Client: The target is a protein from the toluene monooxygenase of Pseudomonadota: MALFPIIGRFEGDFVPHLCPVDTDDTMPVIAEKVAVHSVARRVPPNPDAQGYEVLVDGEVIAEDRTLGELNLAPLYWVDVRWKRA

The starting binder is a nanobody, numbered sequentially along its chain: EVQLVESGGGLVQPGGSLRLSCTASGMIFFILSMGWYRQAPGNQRELAATILSNGRTEYADSVKGRFTISRDKNTVYLQMNSLKPEDTAVYYCHLLYLDRGFEERDYWGQGTQVTVSS

Predicted starting complex, target first:
């Protein structure tokens, strides 16, 4: 496990954030670390949502993948949005 | 210290075009995004267009297809075509950046008036 910097942005928030994450973090953990900067701030909470999705380069990443498995460069863009049912 | 130098804007007839520019300078480690927000009298400031550090662009629905944002180093440009009276607003350049201590900061320009009038 190792600290790794990504640029995270939640759908609907106009502000991206520097998010320190761990190379062992799975996608749901990454999503939460990004969402904390946006949800209940510039993005309203969604009590009906089934969780989050993580996207890299426009592609949804499987929930069981870790950040380290993606082989991203530091400060890579990671998008997060509410999961569709 | 950070500065934004804005230019462009002015009065134009409906259907006309304008080009805004904004140049960021100062103690900036990494630009996360640059773009424009606009504010008409009596309204809240709203996003018009932004360009992200990875080159992606985002536009308000009301300007898609008419506005084009681009970036060259620390300068961002907004090409505004097919202008409508509802585009009348003060356009504020917005810089989101990491400072030298890796803290997220933002900075607003002083604003550029755009008036679209028949």
């Amino acid at each position: 496990m190792a600290l790794f910097p990504i640029i995270g942005r939640f759908e609907g928030d106009f502000v991206p954030h520097l998010c320190p994450v761990d190379t062992d973090d799975t996608m749901p953990v990454i999503a939460e670390k990004v969402a904390v900067h946006s949800v209940a701030r510039r993005v309203p909470p969604n009590p009906d949502a089934q969780g989050y999705e993580v996207l890299v380069d426009g592609e949804v990443i499987a929930e069981d993948r870790t950040l380290g498995e993606l082989n991203l460069a530091p400060l890579y863009w990671v998008d997060v949005r509410w999961k569709r049912a | 210290e950070v500065q934004l130098v804005e230019s462009g804007g002015g009065l134009v007839q409906p259907g006309g075009s304008l080009r805004l520019s904004c140049t960021a300078s100062g103690m900036i480690f990494f630009i996360l995004s640059m773009g424009w927000y606009r504010q008409a009298p009596g309204n809240q400031r709203e996003l018009a267009a932004t360009i992200l550090s990875n080159g992606r662009t985002e536009y308000a629905d009301s300007v898609k297809g008419r506005f084009t944002i681009s970036r060259d180093k620390n300068t961002v440009y907004l090409q505004m075509n097919s202008l409508k009276p509802e585009d009348t607003a003060v356009y504020y350049c917005h810089l989101l950046y990491l400072d030298r201590g890796f803290e997220e900061r933002d900075y607003w320009g002083q604003g550029t008036q755009v008036t679209v009038s028949s």

What is the site like?

Consultant: The target's strands supply I7, R9, H17, L18, W77 and D79, and its loops add F14, V15, P16, D57, G58, L75 and Y76. All structures and binding outcomes here are computed, not measured.

Client: Take the binder's CDR2 first. Does R56T gain or lose affinity compared with the parent, the best design so far?

Consultant: The starting design has no reliable placement on the target, so R56 has no assignable partner. The variant loses predicted affinity and is also unplaced, so contacts cannot say why.

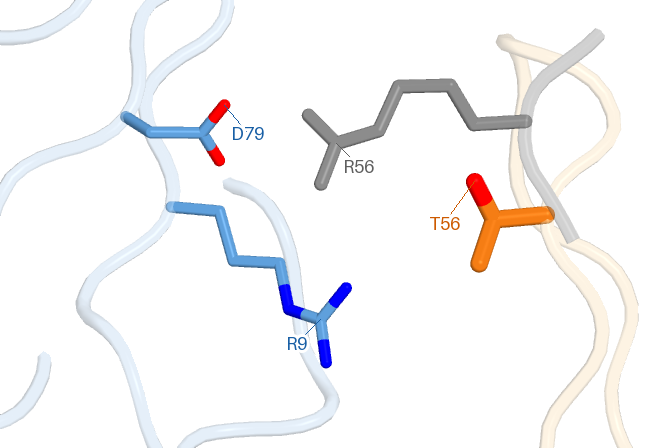
R56T near target R9 and D79, with the old side chain gray, the new one orange and target residues blue. Only one of the repeated predictions is pictured each time, with dashes for its possible hydrogen bonds; the discussion ignores those that don't recur across predictions.

Client: Would N54Q, also in CDR2, be preferred over the parent?

Consultant: N54's partners are unknown too. No, the parent is predicted to bind better. The longer amide leaves the docking uncertain.

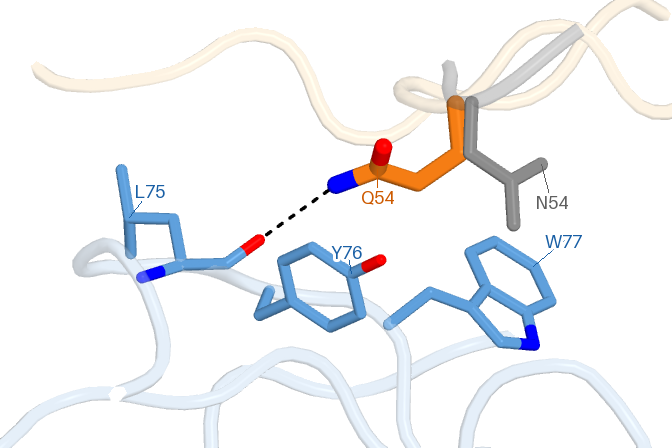
N54Q beside target L75, Y76 and W77.

Client: Describe the consequence of S53Y, next door.

Consultant: Decline, as predicted. Neither serine nor the bulky tyrosine has contacts we can trust.

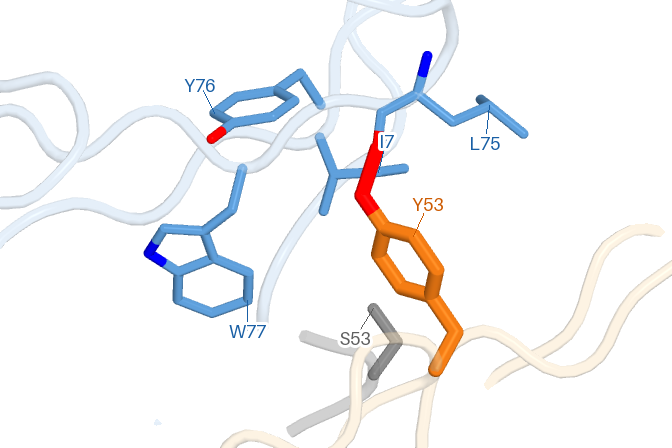
S53Y with target I7, L75, Y76 and W77.

Client: True or false: S53F would cost some binding.

Consultant: True, predicted binding is lost. The ring settles the binder no better without its hydroxyl.

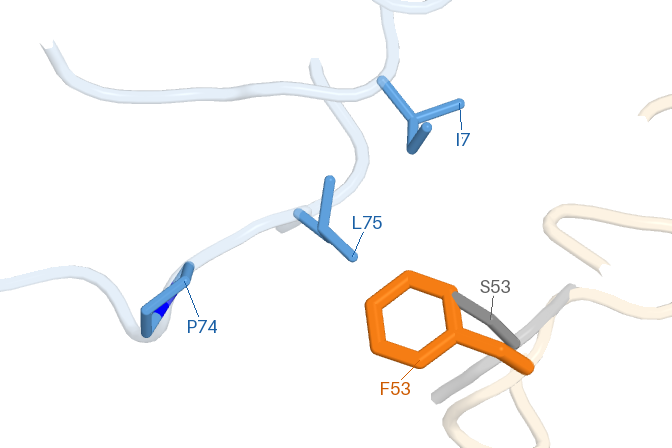
S53F near target I7, P74 and L75, with the parent laid onto the variant's pose.

Client: Could E58D, in CDR2, give a tighter hold?

Consultant: No, a looser hold is expected. The mutation shortens the side chain and keeps its charge, but no dependable interface emerges.

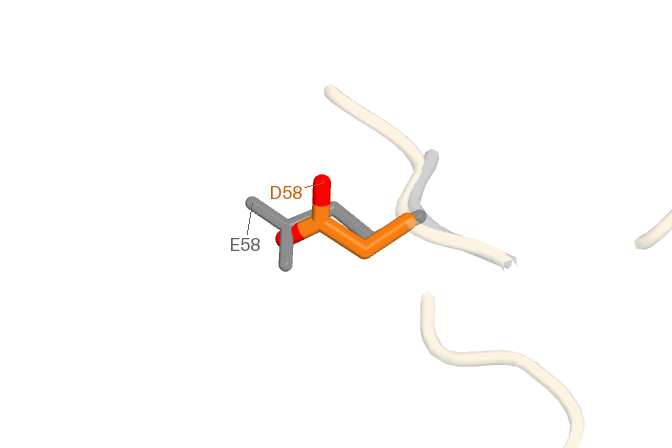
E58D, with the parent laid onto the variant's pose and no target residue near enough to draw.

Client: Does N54M bring stronger binding than the parent's?

Consultant: No, modelled binding weakens. Trading the amide for a flexible, nonpolar chain leaves the placement unresolved.

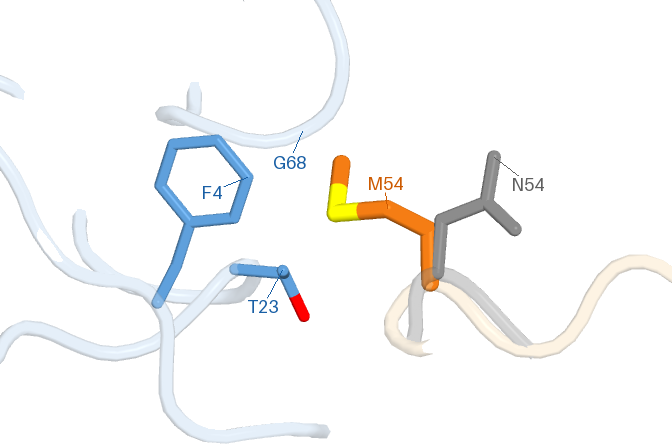
N54M near target F4, T23 and G68, with the parent overlaid on the variant's pose.

Client: Does the branched alternative, N54L, gain or lose affinity?

Consultant: It loses predicted affinity, again without reliable contacts to explain it.

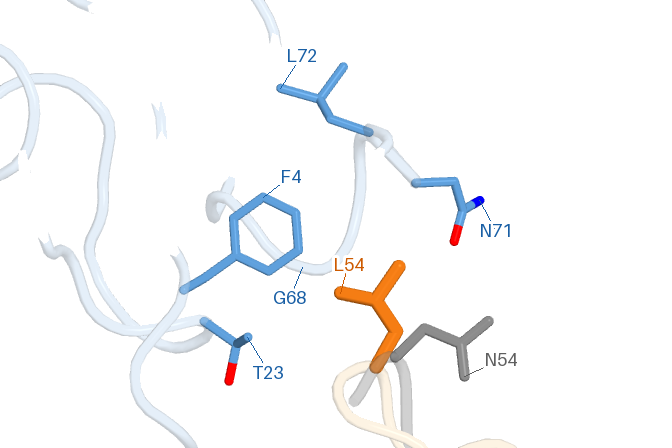
N54L near target F4, T23 and L72, with the parent overlaid on the variant's pose.

Client: Would F30L, in CDR1, be preferred for engaging the target?

Consultant: No, the parent is expected to bind better. Leucine stays hydrophobic without the ring, but where either side chain sits is uncertain.

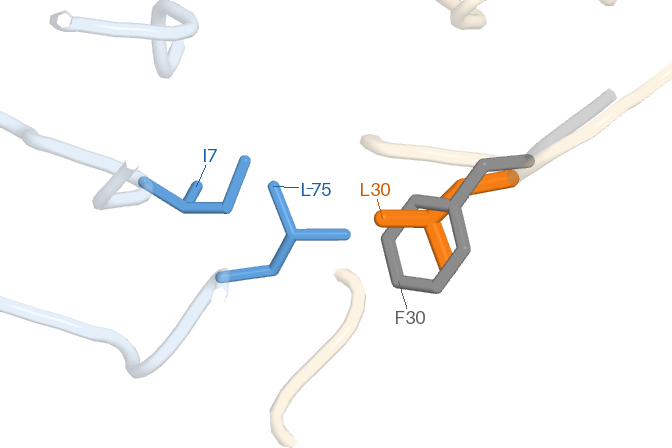
F30L beside target I7 and L75.

Client: Give me a verdict on N54F.

Consultant: Decline, by prediction. An aromatic ring here also fails to establish a clear binding mode.

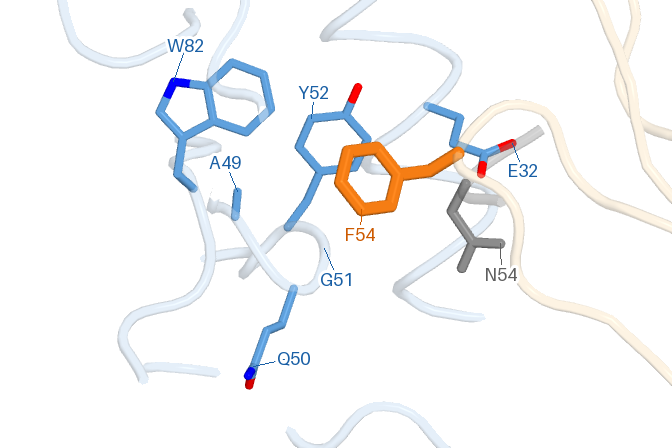
N54F near target E32, Y52 and W82, with the parent laid onto the variant's pose.

Client: True or false: F102D, an acid for a ring in CDR3, would cost binding.

Consultant: True, computed binding falls, with no trustworthy pose to interpret. The starting design remains the parent.

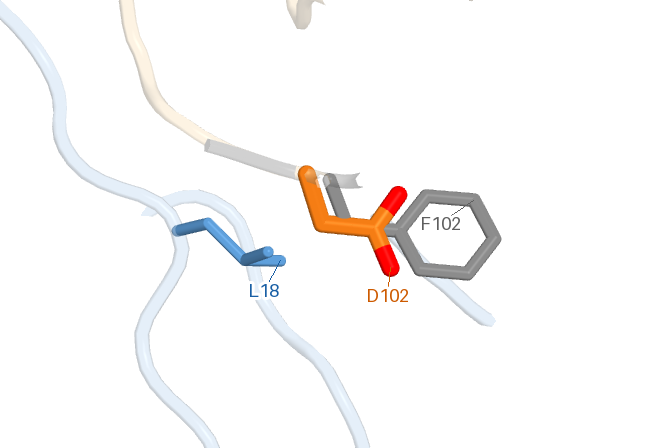
F102D beside target L18.

Client: Could E104I, also in CDR3, tighten the hold?

Consultant: E104 has no assignable contacts. Yes, a far tighter hold is predicted. The binder now docks convincingly, with I104 against target H17. Probably isoleucine can lie on this largely nonpolar stretch, where glutamate would pay to shed its water. This variant becomes the parent.

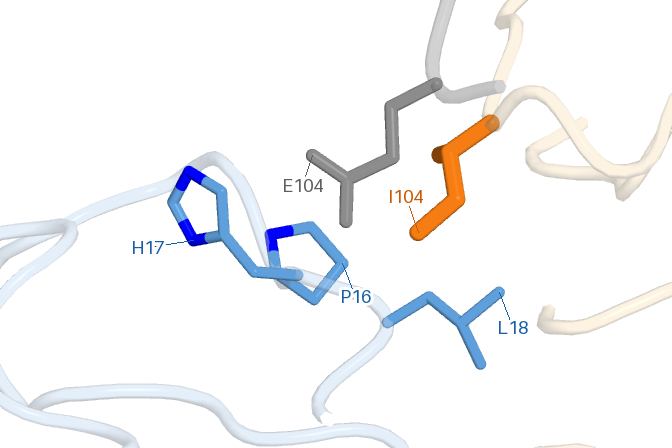
E104I with target P16, H17 and L18.

Client: Does L96M bring stronger binding than this parent's?

Consultant: L96, in CDR3, rests on target P16 and W77. No, predicted binding weakens. M96 keeps only P16. Elsewhere, binder N54 meets target W77, binder R56 forms a salt bridge with target D79, and binder I104 reaches target P16. These apparently do not compensate for a floppier side chain that gives up a partner without finding another.

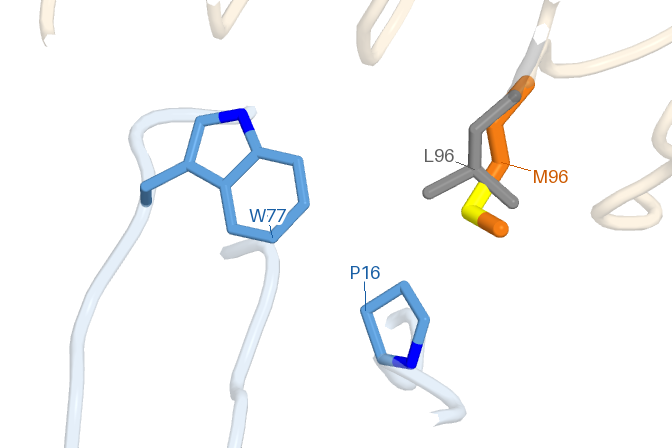
L96M with target P16 and W77.

Client: Explain whether S53G gains or loses affinity.

Consultant: In this parent, S53 hydrogen-bonds to target W77. The variant loses a great deal of predicted affinity. Glycine only grazes W77, although the salt bridge from binder R56 to target D79 appears again. The missing hydroxyl is the likely cause, and glycine may also loosen the loop.

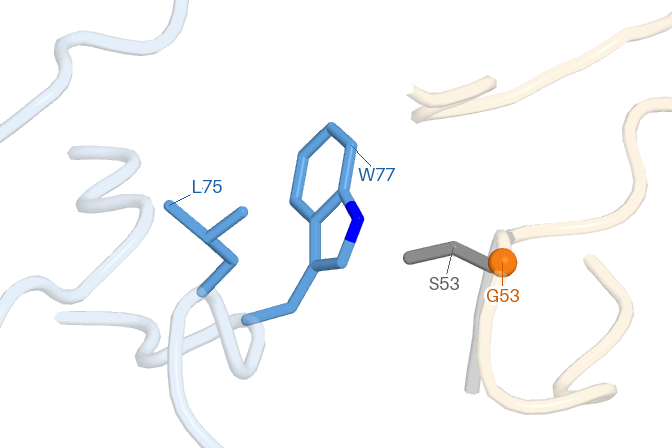
S53G beside target L75 and W77.

Client: Would L32D be preferred over the parent?

Consultant: L32, in CDR1, lies against target I7, and its backbone hydrogen-bonds to target W77. No, the parent is predicted to bind far better. With aspartate, the binder no longer has a reliable placement. Burying a charge against isoleucine is plausibly costly enough to upset the whole interface.

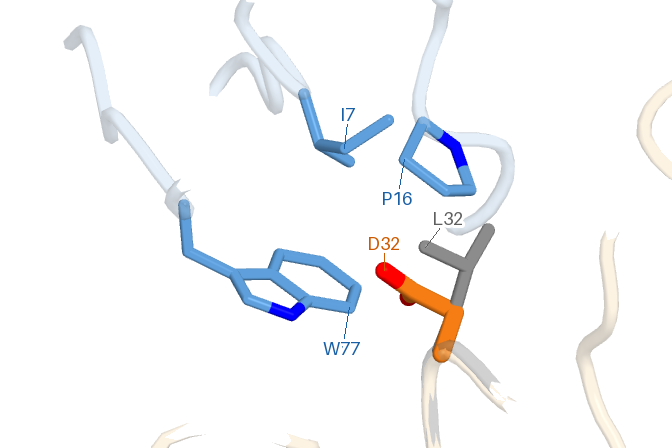
L32D near target I7, P16 and W77, with the variant laid onto the parent's pose.

Client: What does N54Q do now that E104I is present?

Consultant: N54 currently leans on target Y76. The word is improvement, in predicted binding. Q54 lies against target Y76 and W77, and hydrogen-bonds to target D57 and the backbone of W77. Binder L32 also gains target W77, and binder I104 gains target P16. The extra methylene seems to bring the amide within reach of its partners. The same mutation loses in the starting design, perhaps because reach helps only once the binder is seated. N54Q joins the parent.

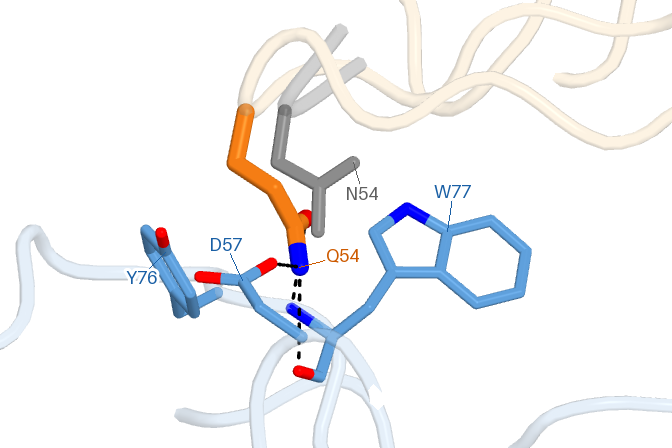
N54Q with target D57, Y76 and W77.

Client: True or false: L52F would cost some binding.

Consultant: L52, in CDR2, sits against target W77. True, and the predicted loss is large. F52 still meets W77 and adds target R9, so the contacts alone do not explain it. The ring may be too bulky for this spot.

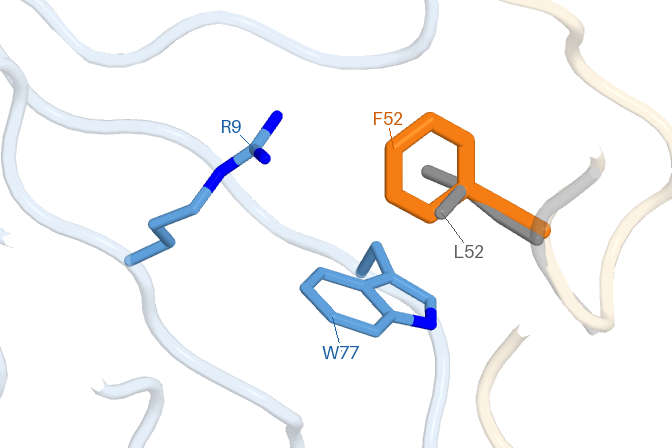
L52F beside target R9 and W77.

Client: Could L96F give a tighter hold?

Consultant: L96 still touches target P16 and W77. Yes, the modelled hold is tighter. F96 keeps P16 and exchanges W77 for target F14. Binder Y37 and H94 also close onto F14, while binder S33 picks up W77. Methionine likewise lets go of W77, so the difference probably lies in the ring recruiting F14 into an aromatic cluster. L96F is carried forward.

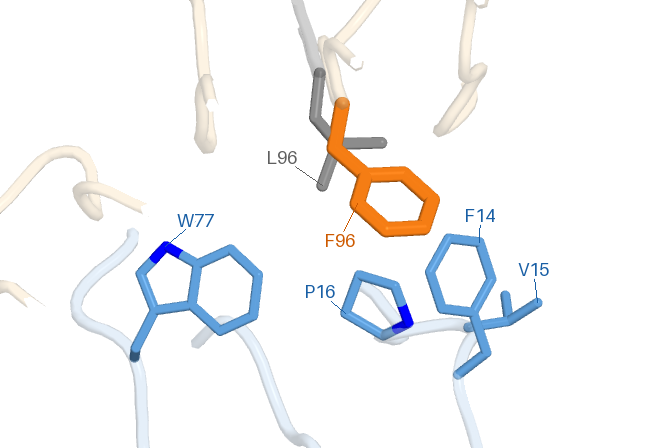
L96F with target F14, V15, P16 and W77.

Client: Does L98E strengthen binding over that parent?

Consultant: L98, in CDR3, nestles against target L75. No, predicted binding weakens sharply. Glutamate only brushes target L18 and L75. It likely sacrifices a hydrophobic contact, and neither leucine can offset its charge.

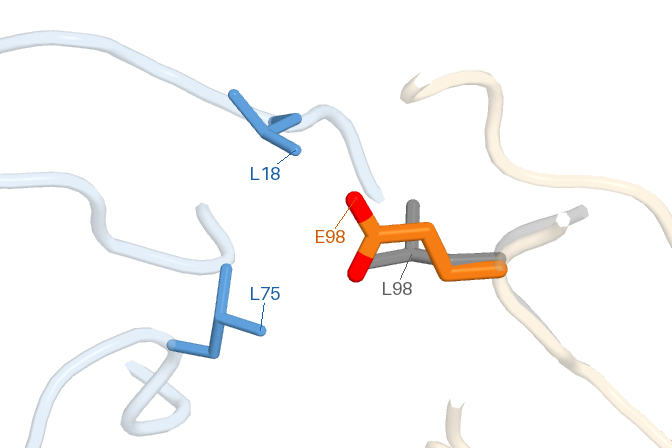
L98E with target L18 and L75.

Client: Does D106V gain or lose affinity?

Consultant: D106, in CDR3, only skims target F14. The variant loses predicted affinity. Valine makes no lasting contact, and binder Y37, H94 and W108 all come away from F14. The aspartate may help indirectly, by keeping CDR3 in a shape that supports the cluster.

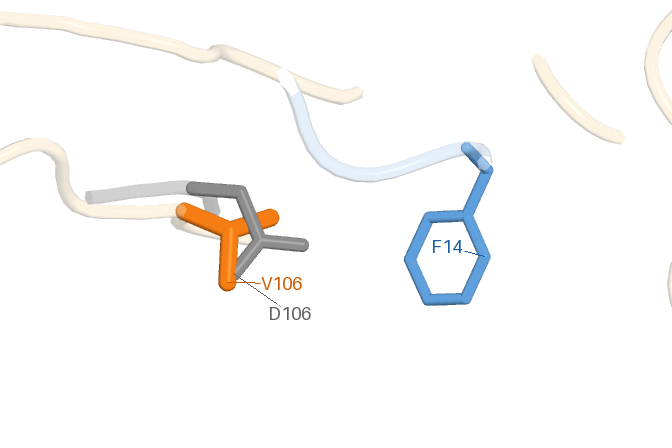
D106V near target F14.

Client: Which design is best overall?

Consultant: E104I+N54Q+L96F, which has a confidently modelled interface and is predicted to bind far better than the start: EVQLVESGGGLVQPGGSLRLSCTASGMIFFILSMGWYRQAPGNQRELAATILSQGRTEYADSVKGRFTISRDKNTVYLQMNSLKPEDTAVYYCHLFYLDRGFEIRDYWGQGTQVTVSS

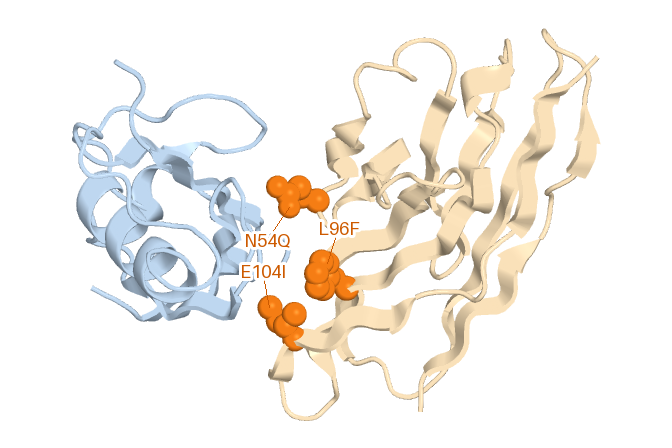
The final complex, with the target pale blue, the binder pale orange and the side chains that differ from the start as orange spheres.

Client: What does this target want from a binder?

Consultant: The predictions favor a nonpolar core with well-placed hydrogen bonds. The largest gain comes from isoleucine in place of glutamate at binder position 104, which ends up covering target P16, H17 and L18. An aromatic ring at binder 96 suits target F14 and P16, with binder H94 and the framework's Y37 and W108 also gathered around F14.

Target W77 is the other hub, surrounded by binder L32, S33, L52, S53 and Q54. Here the predictions favor leucines at 32 and 52, a small hydroxyl at 53 and, once the binder is seated, an amide at 54 long enough to reach target D57. Binder F30 and L98 give target L75 hydrophobic cover. Binder R56 and E58 form salt bridges with target D79 and R9 respectively, but each also lies near a like charge, so their net value is unclear.

The predictions argue most strongly against acids at binder 32 and 98, glycine at 53 and phenylalanine at 52. They also disfavor methionine at 96 and valine at 106, where even a residue that hardly meets the target appears to matter.